Designing a nanobody against KdpE

KdpE is a bacterial transcriptional regulator that controls potassium uptake genes. The site on it is a patch of strands and loops, with a small hydrophobic area flanked by acidic side chains. All structures and outcomes here are computed predictions, and none has been tested at the bench.

Target: MGDTAAPFALGDLVIDYAQRRVEIADQPVHLTPIEYEMLRVLSLNGGRPLTHEQLLRRVWRVTHSGDPQVVRTHMRRLRRKLGDDADSPRYIFTEPRVGYRMPEAEVVD

Starting nanobody: DVQLVESGGGLVQPGGSLRLSCAASESISGIKRLAWYRQGPGEQRELVAVIILESTTRYADSVKGRFTISRDNAKNMVYLLMSNLRPEDTAVYYCNRGTRAPWGQGTQVTVSS

Here is the predicted structure of the unmutated complex.
Amino acid sequence: MGDTAAPFALGDLVIDYAQRRVEIADQPVHLTPIEYEMLRVLSLNGGRPLTHEQLLRRVWRVTHSGDPQVVRTHMRRLRRKLGDDADSPRYIFTEPRVGYRMPEAEVVD
Amino acid sequence: DVQLVESGGGLVQPGGSLRLSCAASESISGIKRLAWYRQGPGEQRELVAVIILESTTRYADSVKGRFTISRDNAKNMVYLLMSNLRPEDTAVYYCNRGTRAPWGQGTQVTVSS
Repeated sequence: MGDTAAPFALGDLVIDYAQRRVEIADQPVHLTPIEYEMLRVLSLNGGRPLTHEQLLRRVWRVTHSGDPQVVRTHMRRLRRKLGDDADSPRYIFTEPRVGYRMPEAEVVD
Repeated sequence: DVQLVESGGGLVQPGGSLRLSCAASESISGIKRLAWYRQGPGEQRELVAVIILESTTRYADSVKGRFTISRDNAKNMVYLLMSNLRPEDTAVYYCNRGTRAPWGQGTQVTVSS
């Protein structure tokens, strides 16, 4: 489902996977490669929580246990750039003791 | 601030067709997501159809195969072609670019014999 996946839309968020571009309310959002990959992995798995370990493996390519704080630090940065609020999220939800989840894309099959 | 004005609603019999129009006050060529919503009596507004990045379209299951969203950048228009209408399609229909943008007045569609 990599860069050939259909674009993701949720509210004001649009992800163009083919161009690796992210916009909020039609304004480009600059993400680092790690931030983009984290958003990509979450959005492609919309509706399904991903654990810190799954994110470390998929985004940082860690094959053994890594530091979950790396995920939390980058997640905080990503939320800020999306204009998301961890206490009242629109895009990225924290699932206590599990990890993080994005909702499914709008009007899924 | 782009204003979007809905029109084309009306009273139609079950099985009928309507085309809704959404006229934009400014160019829509830079708008990446345009959508139609509807709100029935006593219901929350729901997403019906969306067009993303010019040509990617998606539909709520309840309207899939019956409704078609399209955009015409040259005319600054968004359309919703509705076919095989059912009584449950009765609602005020709205077009919007995102959930933060102001809502227009909408256009009433009533499907009744």

Numbering runs sequentially along each chain, without an antibody scheme. The target's hydrophobic area comprises Pro7, Ala9, Val14 and Val107. Around it lie Gly11, Val108, the basic Arg90, and the acidic Asp12, Asp16, Glu23, Asp26 and Glu106. Every mutation is in the nanobody, and each variant is made from the running best and compared with it.

1. Q: In CDR2, Leu53 rests on target Pro7, Val14 and Asp16, while Arg58 hydrogen-bonds to Pro7's backbone and touches Val107. Would Leu53Tyr with Arg58Gly be an upgrade for binding? A: Yes, a predicted upgrade, and both mutations enter the running best. Tyr53 covers target Pro7 and Val14, and Gly58 only grazes Glu106 and Val107. Binder Val50 and Ile52 gain contacts with those last two, though Lys64 loses its salt bridge to target Asp109. Shedding a long side chain may let CDR2 settle differently, but neither mutation can claim the credit alone.

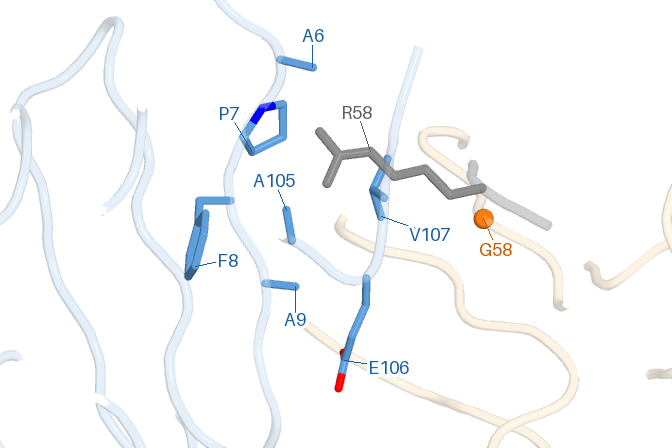
Arg58Gly near target Pro7, Glu106 and Val107, with the old side chain gray, the new one orange and target residues blue. Here and below, any dashes link polar atoms that lie close in one sampled model; the text goes by what most predictions agree on, which may be fewer bonds.

2. Q: Arg33 in CDR1 hydrogen-bonds to the backbone of target Gly11 and forms a salt bridge with Glu106. Binder Tyr53 lies on target Pro7 and Val14. Is Arg33Gly with Tyr53His a gain or a loss? A: Seemingly a large loss, with no reliable binding pose predicted. Glycine cannot replace arginine's polar contacts, and histidine offers less hydrophobic surface than tyrosine, so either could contribute.

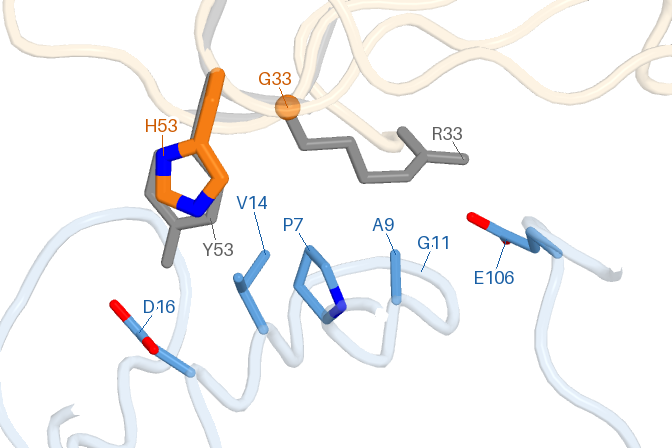
Arg33Gly and Tyr53His overlaid on the earlier pose, near target Pro7, Gly11, Val14 and Glu106.

3. Q: Binder Arg33 links target Gly11 and Glu106, and Ile52 in CDR2 sits against target Ala9 and Val107. Briefly: Arg33Tyr plus Ile52Thr, and binding? A: The pair is predicted to impair it severely, leaving the complex unresolved. Tyrosine lacks the charge for a salt bridge, while threonine brings a hydroxyl to a hydrophobic spot. Their effects cannot be separated.

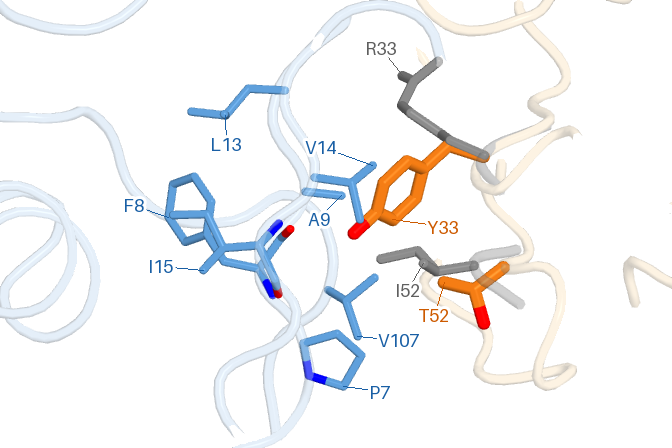
Arg33Tyr and Ile52Thr overlaid on the earlier pose, near target Pro7, Ala9, Val14 and Val107.

4. Q: Does Arg33Met alone, at the residue that holds target Gly11 and Glu106, raise, lower or preserve binding? A: It lowers predicted binding sharply, and no dependable pose emerges. Methionine is long and flexible like arginine, but has no charge or hydrogen-bond donor in its side chain. Arginine's charged tip therefore seems essential, and losing it could be enough to explain the previous two variants.

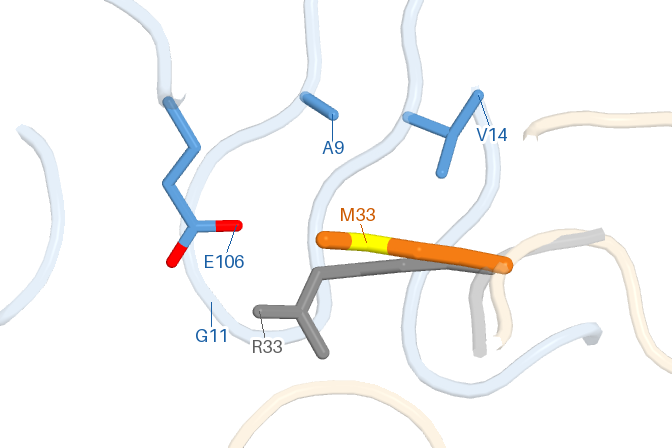
Arg33Met beside target Ala9, Gly11, Val14 and Glu106.

5. Q: Binder Gly58 barely reaches target Glu106 and Val107. What is the impact of Gly58Asn on binding strength? A: Computed binding strength decreases. Asn58 packs against both residues and hydrogen-bonds to the backbone of Glu106, so the contacts don't explain the decline. Perhaps this position prefers glycine's small size or flexibility.

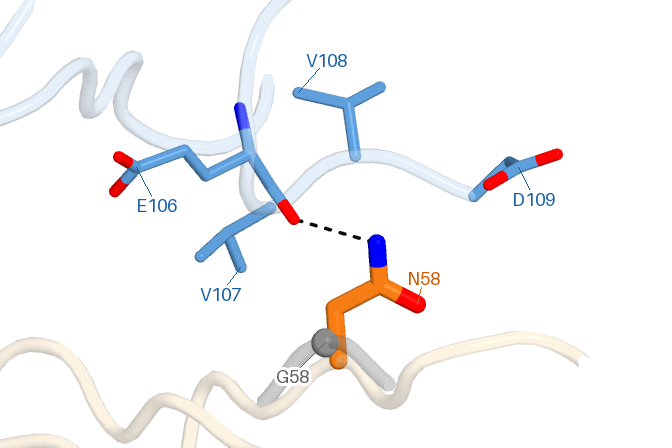
Gly58Asn next to target Glu106, Val107 and Val108.

6. Q: In CDR2, Val50 leans on target Glu106, and Gly58 skims Glu106 and Val107. How does Val50Pro with Gly58Asp look for binding? A: Very poor in the model, which cannot place the nanobody with confidence. Proline may distort the strand leading into CDR2, and aspartate may be repelled by target Glu106.

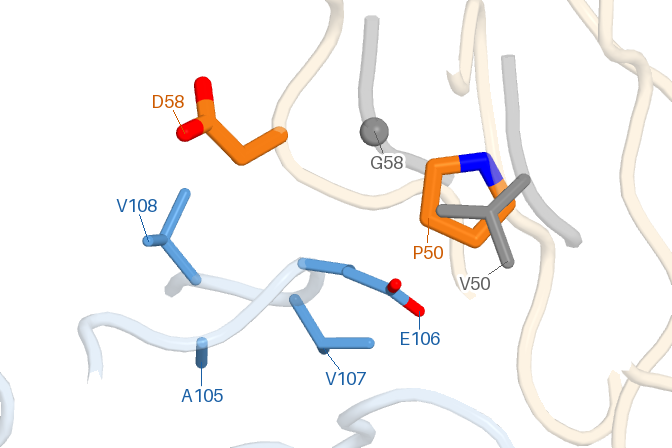
Val50Pro and Gly58Asp near target Glu106, Val107 and Val108.

7. Q: Ile31 in CDR1 just brushes target Asp26, as Gly98 in CDR3 does target Gly11 and Asp12. Suppose we swap in Ile31Asn and Gly98Lys: an upgrade? A: No, a predicted downgrade. Asn31 hydrogen-bonds to target Asp26 and Lys98 touches Ala25, but binder Arg100 loses its packing and salt bridge with target Asp12. That disturbance of CDR3 may outweigh the additions.

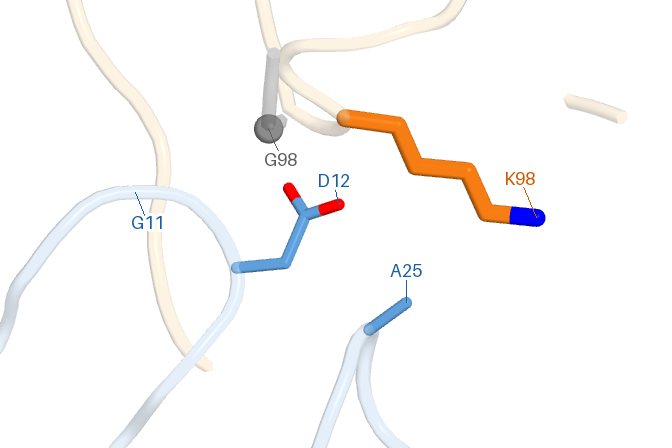
Gly98Lys near target Gly11, Asp12 and Ala25.

8. Q: Binder Gly58 makes only glancing contact with target Glu106 and Val107, and Thr99 in CDR3 has a backbone hydrogen bond to target Asp12. Is Gly58Arg with Thr99Asp a gain or a loss? A: A loss, by prediction. Arg58 touches target Val107 without its original hydrogen bond to Pro7. Asp99 forms a salt bridge with target Arg90 but sits near the like-charged Asp12. This variant alone cannot say which mutation is costly.

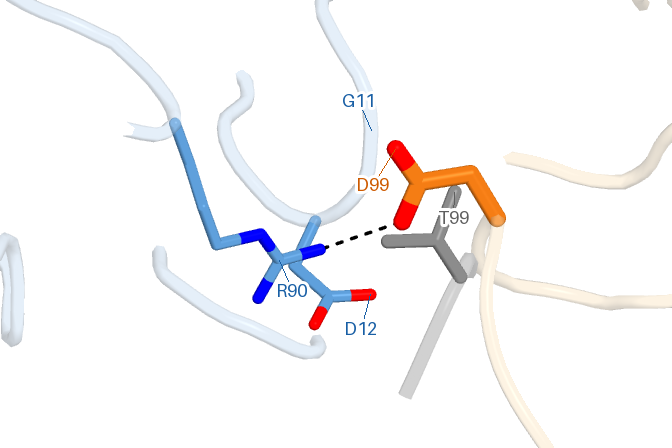
Thr99Asp near target Gly11, Asp12 and Arg90.

9. Q: Gly30 in CDR1 hardly meets target Asp26, while binder Tyr53 covers target Pro7 and Val14. What do Gly30Tyr and Tyr53Arg do to binding? A: They are expected to impair it greatly. Tyr30 remains peripheral, and Arg53 trades the hydrophobic contacts for a salt bridge to target Asp16. Binder Thr56 also leaves target Pro7. Uncovering the hydrophobic area is a plausible cause, though Tyr30 may share the blame.

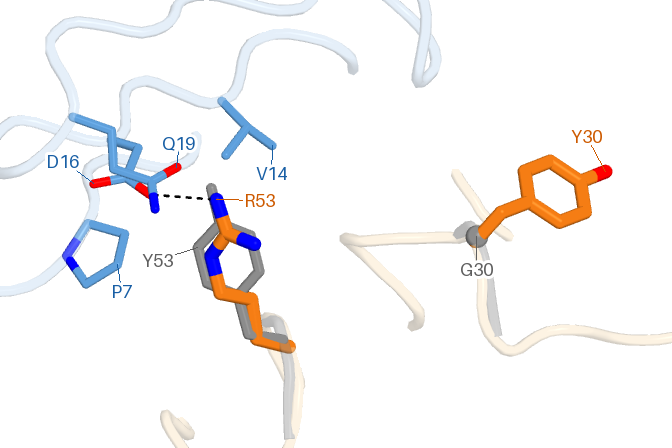
Gly30Tyr and Tyr53Arg, with target Pro7, Val14, Asp16 and Gln19.

10. Q: Thr56 in CDR2 contacts target Pro7 and Val107. Does Thr56Tyr raise, lower or preserve binding? A: It roughly preserves predicted binding, so the running best stays. Tyr56 keeps target Pro7 and exchanges Val107 for Ala6, while binder Thr99 loses its hydrogen bond to target Asp12. There seems to be room for a ring here, but no net benefit.

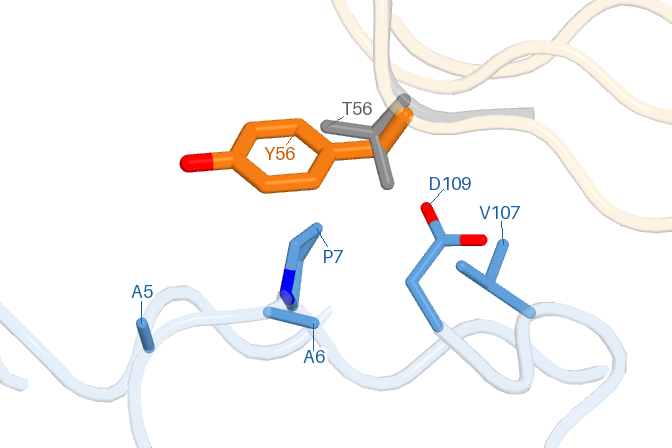
Thr56Tyr near target Ala6, Pro7 and Val107.

11. Q: Binder Arg33 engages target Gly11 and Glu106, and Arg97 in CDR3 pairs with target Asp26. How do Arg33His and Arg97His affect binding strength? A: Modelled strength falls steeply, with no trustworthy pose. Histidine is shorter and mostly neutral, so both salt bridges are probably lost. Since replacing Arg33 alone is so damaging, this says little about Arg97.

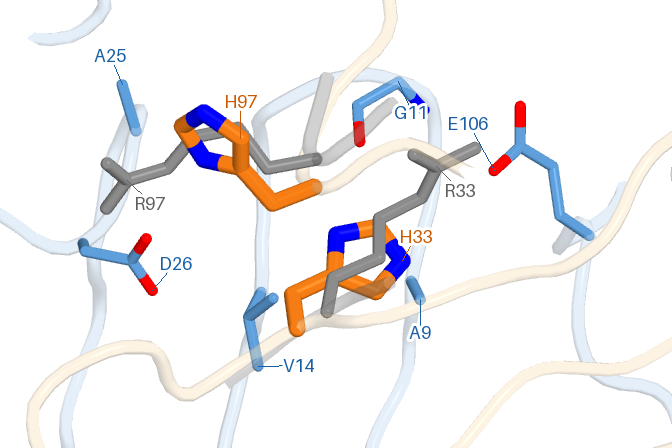
Arg33His and Arg97His near target Gly11, Asp26 and Glu106.

12. Q: Binder Gly98 lies at the fringe of target Gly11 and Asp12, and Thr99's backbone bonds to that aspartate. How does Gly98Pro with Thr99Val look? A: Poor, as predicted binding deteriorates. Pro98 adds no real contact and Val99 keeps the backbone bond, but binder Arg100 stops packing against target Asp12. Proline's rigidity or the loss of threonine's hydroxyl could be responsible.

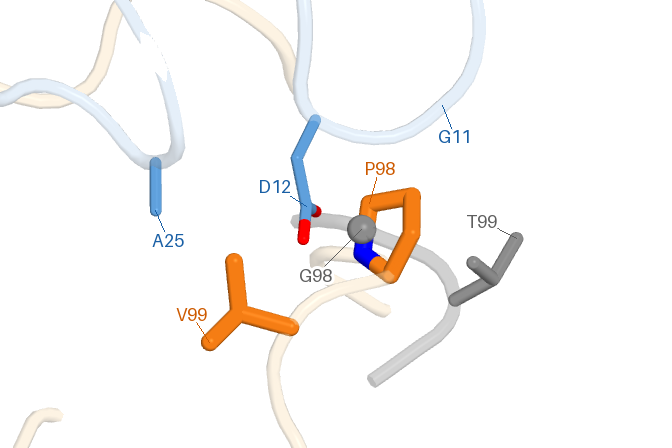
Gly98Pro and Thr99Val near target Gly11, Asp12 and Ala25, with the old binder overlaid on the new pose.

13. Q: Lys32 in CDR1 forms a salt bridge with target Glu23 and a backbone hydrogen bond to Asp26. Thr57 in CDR2 grazes target Val107. Would Lys32Leu with Thr57Ser be an upgrade? A: No, a major predicted downgrade, without a credible pose. Leucine between two acidic residues is the likelier culprit, since the serine is a mild change, but neither is tried alone.

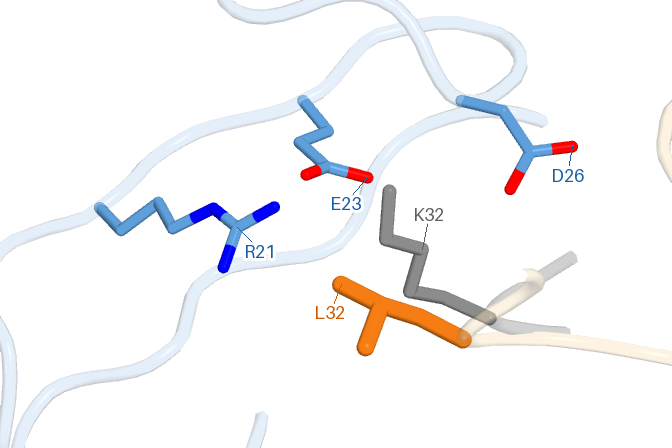
Lys32Leu near target Arg21, Glu23 and Asp26.

14. Q: Binder Thr56 rests on target Pro7 and Val107, and Thr57 scarcely touches Val107. Is Thr56Ser with Thr57Asp a gain or a loss? A: Seemingly a loss in the model. Ser56 keeps only target Pro7, and Asp57 remains marginal. Although binder Tyr53 now reaches target Asp16, the missing methyl at 56 or the added negative charge on an acidic surface may cost more.

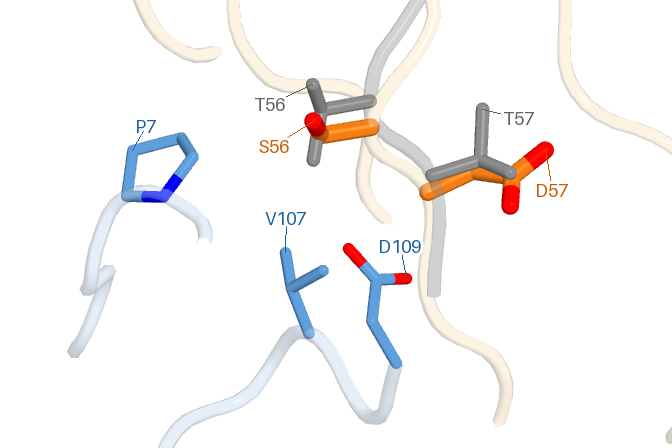
Thr56Ser and Thr57Asp near target Pro7, Val107 and Asp109.

15. Q: Binder Thr99 hydrogen-bonds through its backbone to target Asp12. Briefly: Thr99Asp alone, and binding? A: It improves predicted binding and joins the running best. Asp99 touches target Gly11 and forms a salt bridge with Arg90. That apparently outweighs the nearby negative charge of Asp12, the lost backbone bond and binder Arg100's lost packing on Asp12. It also points to Gly58Arg as the liability in variant 8.

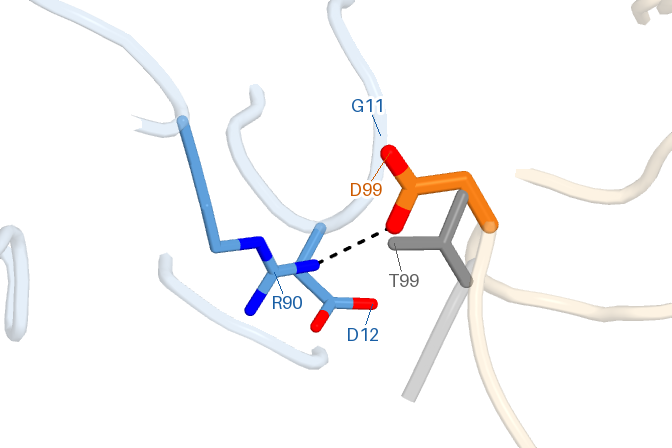
Thr99Asp beside target Gly11, Asp12 and Arg90.

16. Q: Binder Arg33 holds target Gly11 and Glu106, while Arg100 in CDR3 lies against the like-charged target Arg90. Do Arg33Asn and Arg100Tyr raise, lower or preserve binding? A: They lower it drastically in the prediction, and the pose becomes uncertain. Tyrosine should relieve the repulsion, but any benefit is probably masked by the short, neutral Asn33 failing to pair with target Glu106.

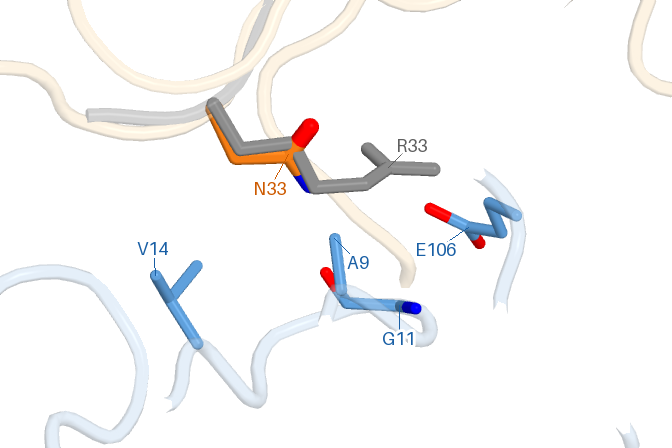
Arg33Asn overlaid on the earlier pose, near target Gly11, Val14 and Glu106.

17. Q: Binder Val50 touches target Glu106, and Ile52 packs against target Ala9 and Val107. What is the impact of Val50Ala with Ile52Val? A: Computed binding strength increases, and both are carried forward. Ala50 makes little contact, while Val52 meets target Pro7, Val14 and Val107. Binder Thr57 gains a backbone-to-backbone hydrogen bond with target Val108, and Gly98's backbone bonds to target Arg90, though Asp99 loses its salt bridge there. Together, the smaller side chains may let the nanobody seat more snugly.

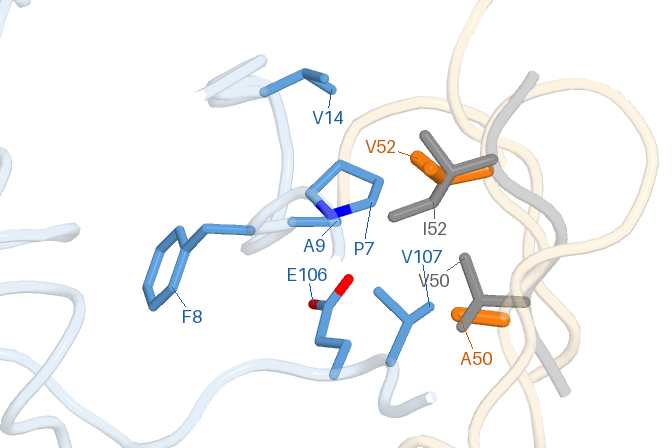
Val50Ala and Ile52Val near target Pro7, Val14, Glu106 and Val107.

18. Q: Binder Val52 nestles among target Pro7, Val14 and Val107, and Asp99 now only skirts target Gly11 and Arg90. How does Val52Ile with Asp99Ile look? A: Very poor, with much weaker predicted binding. Ile52 exchanges target Val14 for Ala9, and Ile99 touches Gly11 and bonds to Asp12 through its backbone. The hydrogen bonds from binder Thr57 to target Val108 and from binder Gly98 to target Arg90 both disappear, suggesting that the bulkier pair undoes the snug fit.

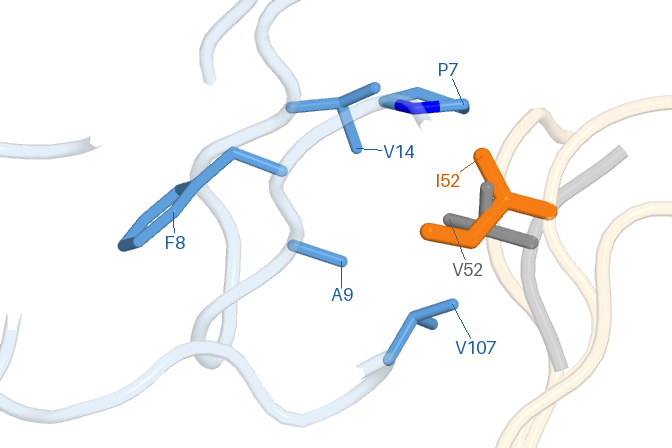
Val52Ile near target Pro7, Ala9, Val14 and Val107.

19. Q: Binder Tyr53 lies over target Pro7 and Val14, and Asp99 is at the edge of target Gly11 and Arg90. Would Tyr53Phe with Asp99Ile be an upgrade? A: No, a predicted downgrade. Phe53 keeps both contacts and adds target Asp16, and Ile99's backbone bonds to target Asp12. Binder Val52 loses target Val14, however, and Gly98 again loses its bond to target Arg90. Ile99 is common to both variants that break this bond, making it a suspect, though it is never isolated.

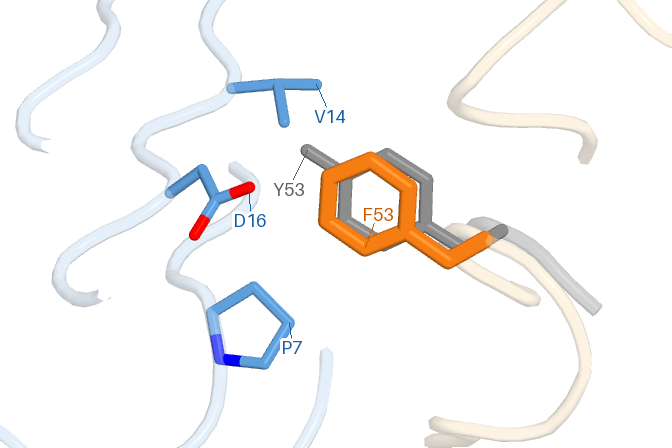
Tyr53Phe near target Pro7, Val14 and Asp16.

The best design overall is variant 17, carrying Val50Ala, Ile52Val, Leu53Tyr, Arg58Gly and Thr99Asp. It is predicted to bind far better than the starting nanobody, with a confidently modelled interface.

Final nanobody: DVQLVESGGGLVQPGGSLRLSCAASESISGIKRLAWYRQGPGEQRELVAAIVYESTTGYADSVKGRFTISRDNAKNMVYLLMSNLRPEDTAVYYCNRGDRAPWGQGTQVTVSS

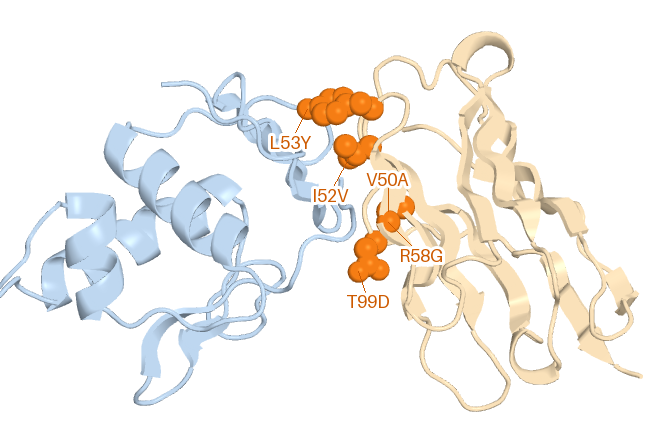
The whole final complex, with the target pale blue, the binder pale orange and the side chains that differ from the start as orange spheres.

What does KdpE want from a binder? The predictions favor positive charges facing its acidic residues. Binder Arg33, reaching target Gly11 and Glu106, is the clearest case, as every variant that replaces it loses a reliable pose. Binder Lys32, Arg97 and Arg100 pair with target Glu23, Asp26 and Asp12 respectively, though their individual importance is less certain.

Over target Pro7, Val14 and Val107, the predictions favor a compact hydrophobic residue at binder position 52 and tyrosine at 53, with threonine sufficient at 56. Small residues at 50 and 58 accompany the best fit, in which binder Thr57 bonds backbone to backbone with target Val108. In CDR3 they favor Gly98, whose backbone bonds to target Asp12 and Arg90, and Asp99, even though its salt bridge does not persist.

The models argue against removing Arg33 or enlarging Gly58 and, more tentatively, against prolines at 50 or 98, a charge at 53 and isoleucine at 99. An added hydrogen bond or salt bridge is no guarantee of better predicted binding here.